Single and combined replacements in a nanobody against a WbuC family protein

The target was a bacterial cupin fold metalloprotein of the WbuC family.

Target sequence: MKPVLQRIDARLLDELSLAARQRPRLRLNHNLHEDYLDPCQRLLNAVEPGTYVRPHRHLDPPRPECFVLLRGTMAVLLFTEAGGIDEIIPLAANGPCWGVDIPPGAWHSLVSLEPNTVLFETKPGPYLPLSDKDFAPWAPAEGSAEASEYLEFLTLQVHGRGDHA

Starting nanobody (VHH) sequence: EVQLLESGGGLVQPGGSLRLSCAASGFTEPVLLSSWVRQAPGKGPEWVSGIYGKSGSTYYADSVKGRFTISRDNSKNTLYLQMNSLRAEDTAVYYCARITEGSGSPGREYRGQGTLVTVSS

This is the structural model for those sequences.
Amino acid sequence: MKPVLQRIDARLLDELSLAARQRPRLRLNHNLHEDYLDPCQRLLNAVEPGTYVRPHRHLDPPRPECFVLLRGTMAVLLFTEAGGIDEIIPLAANGPCWGVDIPPGAWHSLVSLEPNTVLFETKPGPYLPLSDKDFAPWAPAEGSAEASEYLEFLTLQVHGRGDHA
Amino acid sequence: EVQLLESGGGLVQPGGSLRLSCAASGFTEPVLLSSWVRQAPGKGPEWVSGIYGKSGSTYYADSVKGRFTISRDNSKNTLYLQMNSLRAEDTAVYYCARITEGSGSPGREYRGQGTLVTVSS
């Protein structure tokens, strides 16, 4: 079976963002690679405001994570080992910072700041689902009562430290 | 001026117990998360346990689950770590950390000077 050329165009992004808004998690990915064994994982990730991405890292095995913003705005957060915020990196599709290359082992998360935010992500394959040890042990579980309070805290830190004017 | 002061460390044999305390003073902002973090000689910091300020929910690193218990006494503004069934690999300087929610400005992370726990025969 031969791969088919796939366009990353406005229709795909619009469909993906609309679908993400229908999901309880307010996010949805679209894989461009055929399966999880592909050595070059390529995906689109639509993240709506209200999306909680539990702080996590990629250490066992060590894997970098690189993504760029195709549209919208968001912030990437790096965390200390104690659970505090080490760095906030504002991203916008119109710049001046479009993306990040996150080294293996860095505790990170993101906050979506604009509807219809979509990023392009690449990482080495094969796909490995996150295990319990990949999530920051201080970070609230997705769907817990603390998760919404924690996301609110992160959002306030982004507005207090970031600049998207 | 804010302060976090750890105490209760010392030398203990394997299988023994210790209780650490962290007295907080001078804080005016609500607490998001209070944590214990340890650093063994020649290693990076390792998060051990935490308690959320609003909910009181407790969390533990896998390496200490079932052996360590975090608690607090809000009337004394003190955080505790009860350490049971201690092992040689628990030897470290233990720090308490406090992450505040902020009020009109971003929250901050504060860290004490630490207390040494040595587990050795």
């Amino acid at each position: 079976m031969k791969p088919v050329l796939q366009r990353i165009d406005a229709r795909l992004l619009d469909e993906l963002s609309l679908a993400a808004r229908q999901r309880p998690r307010l996010r949805l990915n679209h894989n461009l690679h055929e399966d999880y064994l592909d050595p070059c994982q390529r995906l689109l990730n639509a993240v709506e405001p209200g999306t909680y991405v539990r702080p996590h890292r990629h250490l066992d095995p060590p894997r970098p994570e690189c993504f760029v913003l195709l549209r919208g705005t968001m912030a990437v957060l790096l965390f200390t080992e104690a659970g505090g915020i080490d760095e906030i990196i504002p991203l916008a599709a119109n710049g001046p910072c479009w993306g990040v290359d996150i080294p293996p082992g860095a505790w990170h998360s993101l906050v979506s700041l604009e509807p219809n935010t979509v990023l392009f992500e690449t990482k080495p394959g094969p796909y490995l689902p996150l295990s319990d040890k990949d999530f920051a042990p201080w970070a609230p579980a997705e769907g817990s009562a603390e998760a919404s309070e924690y996301l609110e805290f992160l959002t306030l830190q982004v507005h207090g430290r970031g600049d998207h004017a | 001026e804010v302060q976090l002061l750890e105490s209760g460390g010392g030398l203990v044999q394997p299988g023994g117990s210790l209780r650490l305390s962290c007295a907080a003073s001078g804080f005016t902002e609500p607490v998001l998360l209070s944590s214990w973090v340890r650093q063994a000689p020649g290693k990076g910091p390792e998060w051990v346990s935490g308690i959320y300020g609003k909910s009181g929910s407790t969390y533990y690193a896998d390496s200490v689950k079932g052996r360590f218990t975090i608690s607090r006494d809000n009337s004394k503004n003190t955080l505790y770590l009860q350490m049971n069934s201690l092992r040689a690999e628990d030897t470290a300087v233990y720090y308490c950390a406090r992450i505040t929610e902020g009020s009109g400005s971003p929250g901050r992370e504060y860290r004490g000077q630490g207390t040494l726990v040595t587990v050795s025969s």

The site on the target combined two loop segments, T80 to G84 and P137 to P140, with a helical surface bearing E146, Y150, F153, L156, Q157 and R161. Residue numbers run sequentially along each chain and follow no antibody scheme. Every structure and every effect on binding described here came from computation, not experiment. Each variant was made from the best design so far, called the current lead, and compared with it, beginning with the starting nanobody.

1. L32P, in CDR1, made the modelled interaction much weaker. The binder's L32 had rested against the target's Y150 and F153, two aromatic residues well suited to a hydrophobic partner. With proline, the nanobody could not be placed reliably, so no new contacts could be assigned. Proline has a shorter reach and restricts the backbone, and either property may have pulled the loop away from this patch.

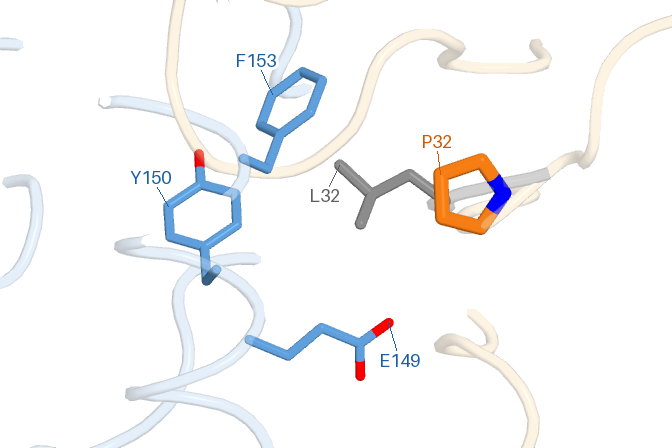
L32P is laid onto the earlier design's pose near target E149, Y150 and F153, with the old side chain in gray, the new one in orange and target residues in blue. The close-ups each come from a single predicted structure, whose polar contacts are dashed; the text goes by what most predictions agree on, which may be fewer bonds.

2. With Y52L, in CDR2, computed binding went down sharply. The binder's tyrosine had formed a hydrogen bond to the backbone of target W138 while lying against P140. The leucine variant had no dependable binding geometry. Leucine is hydrophobic but has neither a flat ring nor a hydroxyl, so it probably served both contacts poorly.

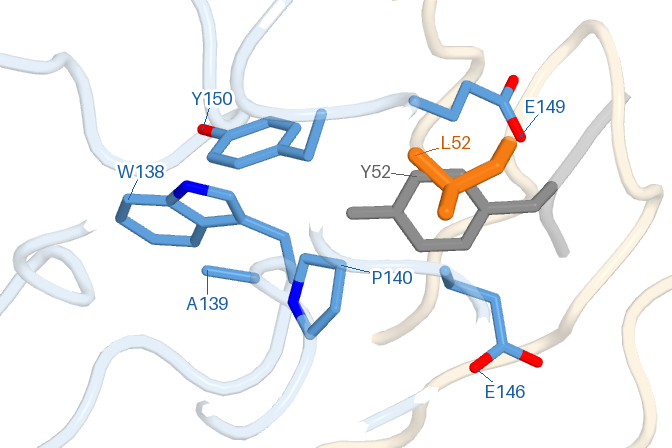
Y52L is shown with target W138, A139, P140, E146, E149 and Y150.

3. Y52M was predicted to be strongly deleterious. Methionine is longer and more flexible than leucine and can adapt to a nonpolar surface such as target P140, but it cannot stand in for a hydroxyl at the W138 backbone. The modelled complex was again uncertain, suggesting that adaptable hydrophobic bulk was not enough here.

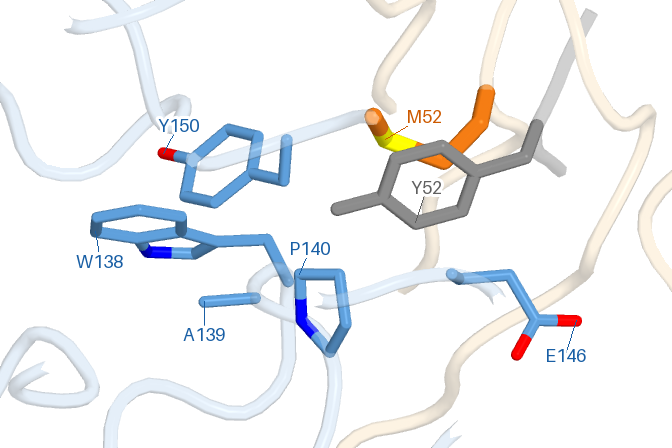
Y52M appears beside the target's W138 to P140 loop, E146 and Y150.

4. Y52F left the modelled interaction far weaker. This replacement kept the aromatic ring and removed only the hydroxyl, yet no convincing arrangement of the two proteins emerged. It was the cleanest evidence that the hydrogen bond to the backbone of target W138 mattered. A seemingly conservative replacement can be costly when it removes the one polar group that helps position a ring.

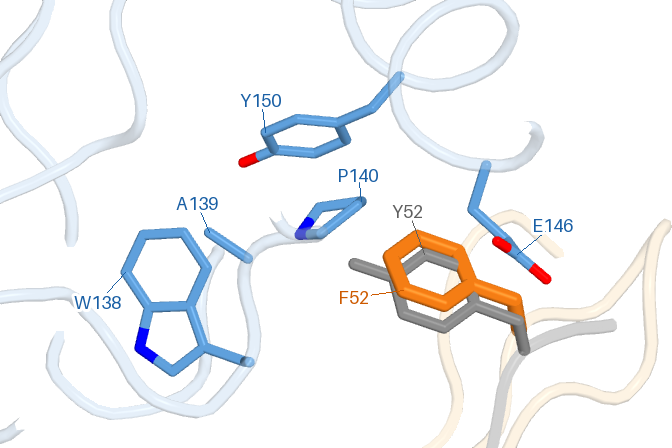
Y52F is drawn among target W138, A139, P140, E146 and Y150.

5. E109H, in CDR3, brought computed binding down steeply. The binder's E109 had both touched target T80 and formed a hydrogen bond with it, whereas the histidine variant could not be positioned with confidence. A carboxylate on a flexible side chain is a good acceptor for a threonine hydroxyl. Histidine can also form hydrogen bonds, but its ring probably could not reproduce that geometry.

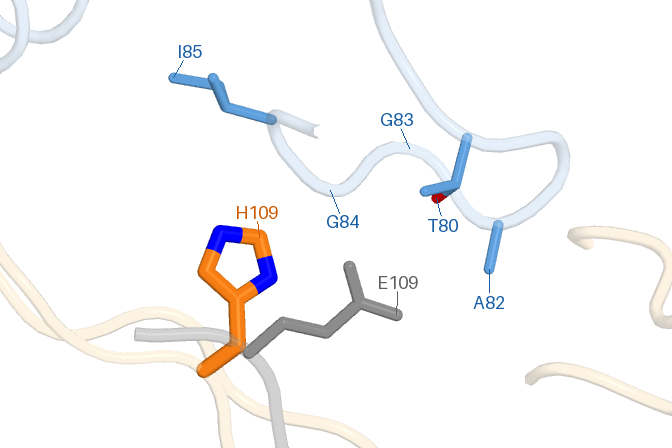
E109H is shown beside target T80, A82, G83, G84 and I85.

6. S35L, in CDR1, was predicted to be highly deleterious. The binder's small S35 had only grazed target A82, and the leucine variant gave no trustworthy complex. Light contact need not mean spare room. The binder's framework residues V37 and W47 already lay against A82, so a branched side chain may have crowded the space that this target loop occupied.

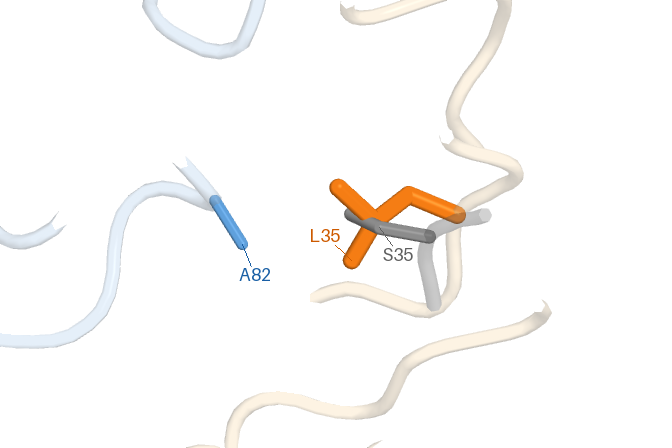
S35L is shown next to target A82.

7. Y52M+A97W+P106Q, spanning CDR2 and CDR3, made the modelled interaction much weaker. In the current lead, Y52 had engaged target W138 and P140, A97 had brushed target A82, and P106 had leaned on target G160. The variant's placement was too uncertain to show what replaced these contacts. Y52M had been very damaging alone and could have accounted for the loss, so the separate effects of the other two replacements remained unknown.

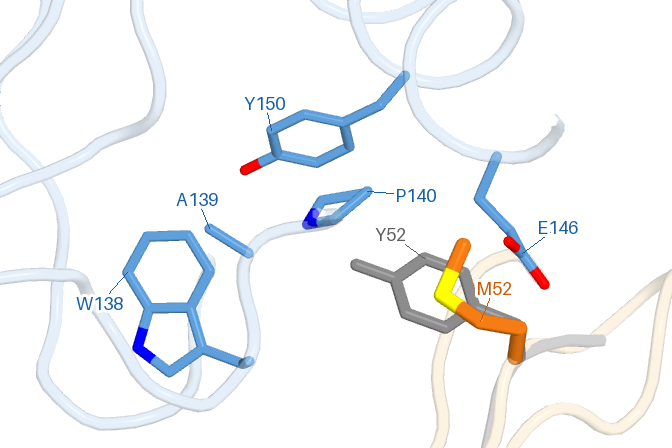
Y52M, from the combined variant laid onto the earlier design's pose, is shown with target W138, A139, P140, E146 and Y150.

8. Computed binding went far down with S35Y. The light touch of serine on target A82 gave way to a complex that could not be modelled reliably. Tyrosine retains a hydroxyl, but carries it at the end of a large ring. Together with the leucine result, this pointed to size as the likely problem at binder position 35, whether or not the side chain had a polar group.

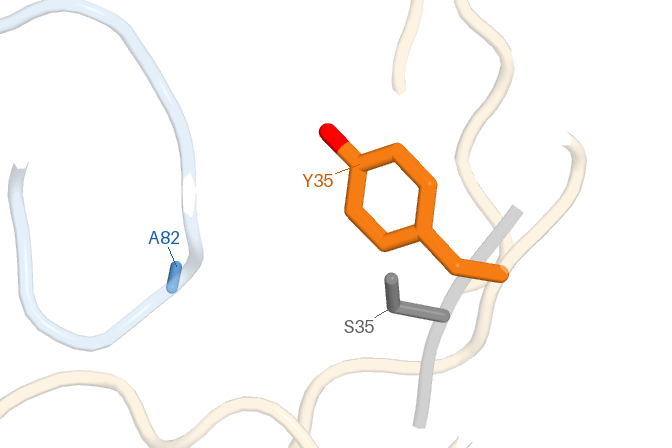
S35Y is drawn alongside target A82.

9. Y52H was predicted to be severely deleterious. Histidine offers both a ring and hydrogen bonding, but it is shorter than tyrosine and may have been unable to reach the backbone of target W138 while covering P140. No credible binding mode was found. All four replacements tried here were consistent with a need for tyrosine's particular combination of ring, length and hydroxyl.

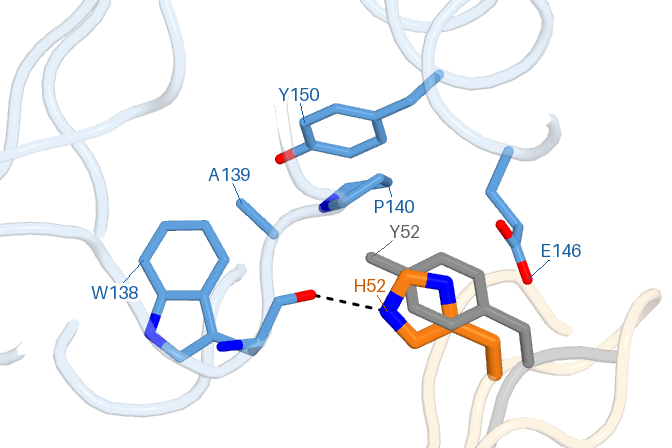
Y52H appears with target W138, A139, P140, E146 and Y150.

10. With Y59M, in CDR2, the modelled interaction got weaker. The binder's Y59 had made glancing contact with target P137, A139, P140 and E146. Methionine instead settled against target W138, and elsewhere the backbone of binder E101 gained a hydrogen bond to target Q157. These apparent gains did not explain the decline, although the broad tyrosine ring may have covered the loop better than a narrow chain could. The starting nanobody remained the current lead.

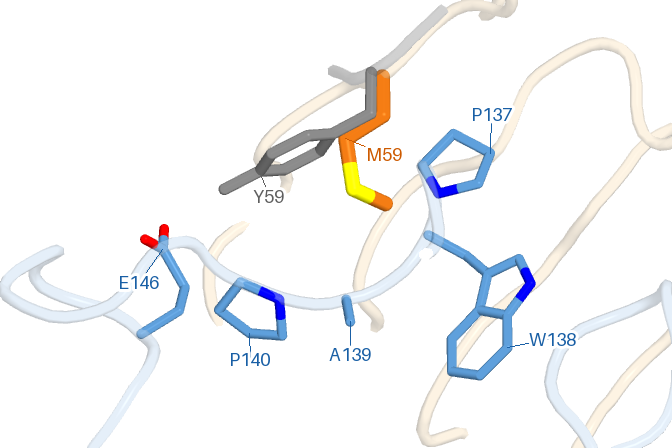
Y59M is shown against target P137, W138, A139, P140 and E146.

11. With G53W+S103V+G107A, computed binding went up. In CDR3, A107 kept the hydrogen bond that the glycine backbone had made to target Q157 and added close contact with F153 and Q157. Binder positions 53, in CDR2, and 103, in CDR3, had no persistent contact with the target before or after. Elsewhere, the backbone of binder E101 gained a hydrogen bond to Q157, while binder K54 and P106 lost their contacts with target E149 and G160, respectively. The added alanine methyl group plausibly filled a small gap against the helix, and replacing glycines may have steadied the loops. No replacement was tested alone, however, so none could be given the credit. All three were carried forward in the current lead.

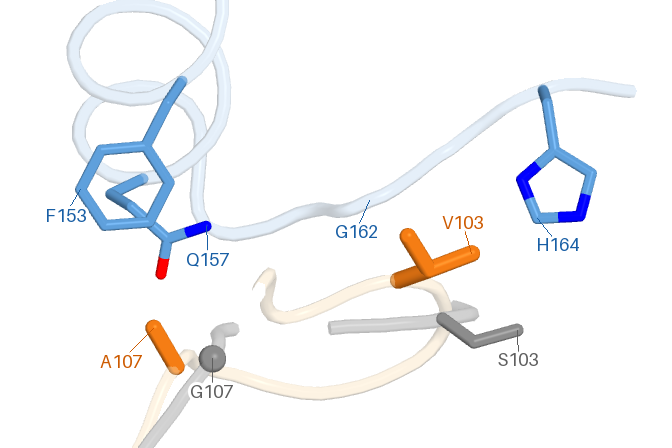
G107A and S103V are shown with target F153, Q157, G162 and H164.

12. L32F made the modelled interaction stronger. In the current lead, L32 had been in contact with target F153 alone, whereas phenylalanine reached both Y150 and F153. The binder's Y52 also gained contact with Y150. A larger, flat ring probably spanned this aromatic patch more fully than leucine did. That reading also fitted the loss with proline, which offered less reach at the same position. F32 was kept, and this variant became the current lead.

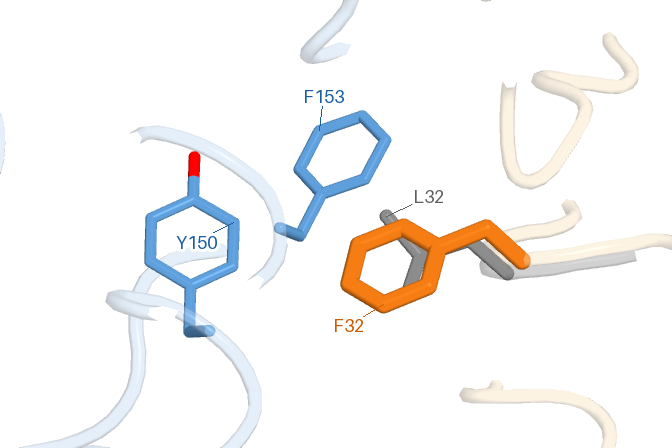
L32F is drawn with target Y150 and F153.

13. A107W sent computed binding sharply down. The binder's A107 had nestled against target F153 and Q157, with hydrogen bonds from its backbone to Q157 and R161. Tryptophan kept both interactions with Q157 and reached target I85, but gave up the F153 contact and the bond to R161. The backbone of binder E101 also lost its bond to Q157. The bulky indole probably pushed CDR3 out of a close fit along the helix that glycine or alanine allowed, and A107 was retained.

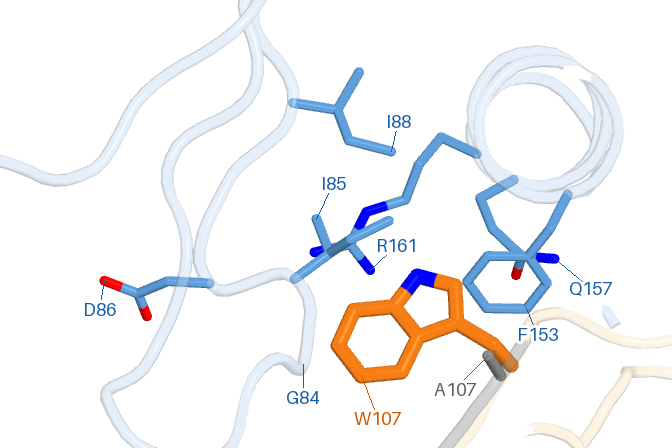
A107W appears among target G84, I85, D86, I88, F153, Q157 and R161.

14. A97L, at the base of CDR3, was predicted to be strongly deleterious. The binder's alanine had made only marginal contact with target A82, and the leucine variant had no reliable placement. This echoed the results at binder position 35, which faced the same target residue. Crowding around A82 was the likely cause, an inference compatible with the earlier variant containing A97W, though not established by it.

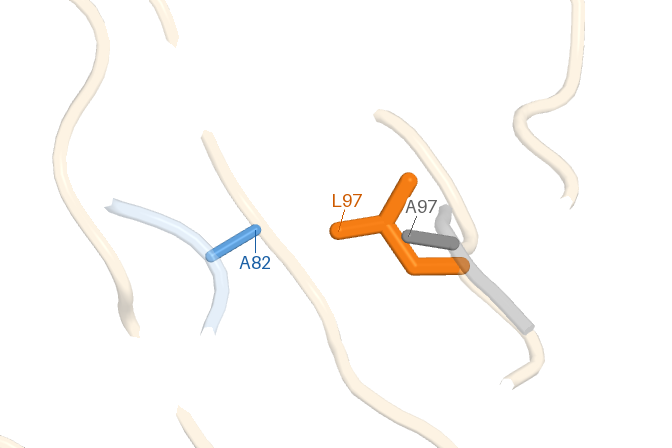
A97L is shown beside target A82.

15. V31I, in CDR1, was predicted to be neutral. Neither valine nor isoleucine made sustained contact with the target. Both are hydrophobic and branch close to the backbone, so the extra carbon probably changed little about the loop, even next to the binder's F32. The current lead kept V31.

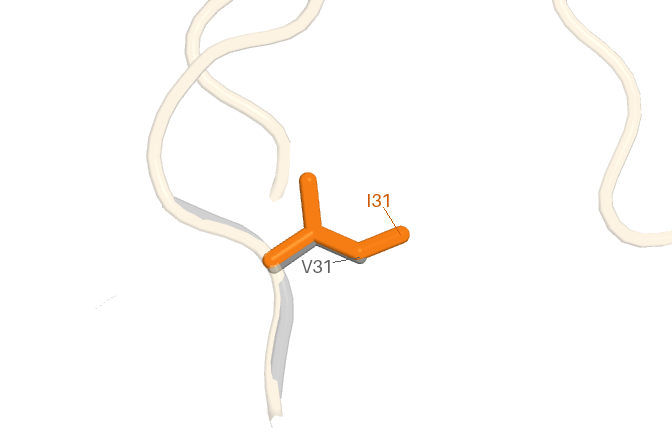
V31I is shown with no target residue near enough to be drawn.

The best design overall was variant 12, which carried L32F+G53W+S103V+G107A and had stronger predicted binding than the starting nanobody. Its interface was modelled with confidence.

Final sequence: EVQLLESGGGLVQPGGSLRLSCAASGFTEPVFLSSWVRQAPGKGPEWVSGIYWKSGSTYYADSVKGRFTISRDNSKNTLYLQMNSLRAEDTAVYYCARITEGVGSPAREYRGQGTLVTVSS

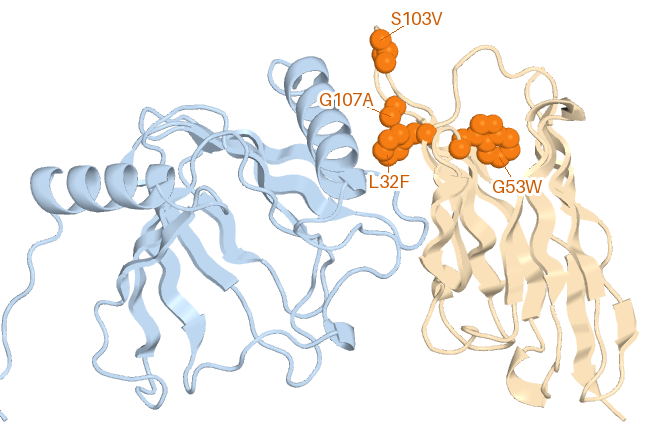
The whole final complex is shown with the target in pale blue, the binder in pale orange and the side chains that differ from the start as orange spheres.

Along the target's helical surface, the predictions favored an aromatic side chain at binder position 32, where phenylalanine covered target Y150 and F153. At binder position 107 they favored a small residue, with alanine fitting against target F153 and Q157 while its backbone bonded to Q157 and R161. Hydrogen bonds from binder S57 to target E146 and from the binder's E101 backbone to Q157 added to this side of the interface, as did contact between binder P106 and target R161.

At the target's loops, the predictions favored keeping the binder's Y52 for its bond to the W138 backbone, Y59 for its final contacts with W138 and P140, and E109 for its bond to T80. Around target A82 they favored small residues at binder positions 35 and 97, with S35 forming a hydrogen bond to the A82 backbone in the final model. The binder's hydrophobic V37, P45, W47 and I99 lined this same loop, though they were never varied. The changes to avoid, by these predictions, were proline at 32, added bulk at 35 or 97, tryptophan at 107, methionine at 59, histidine at 109, and every tested substitute for the tyrosine at 52.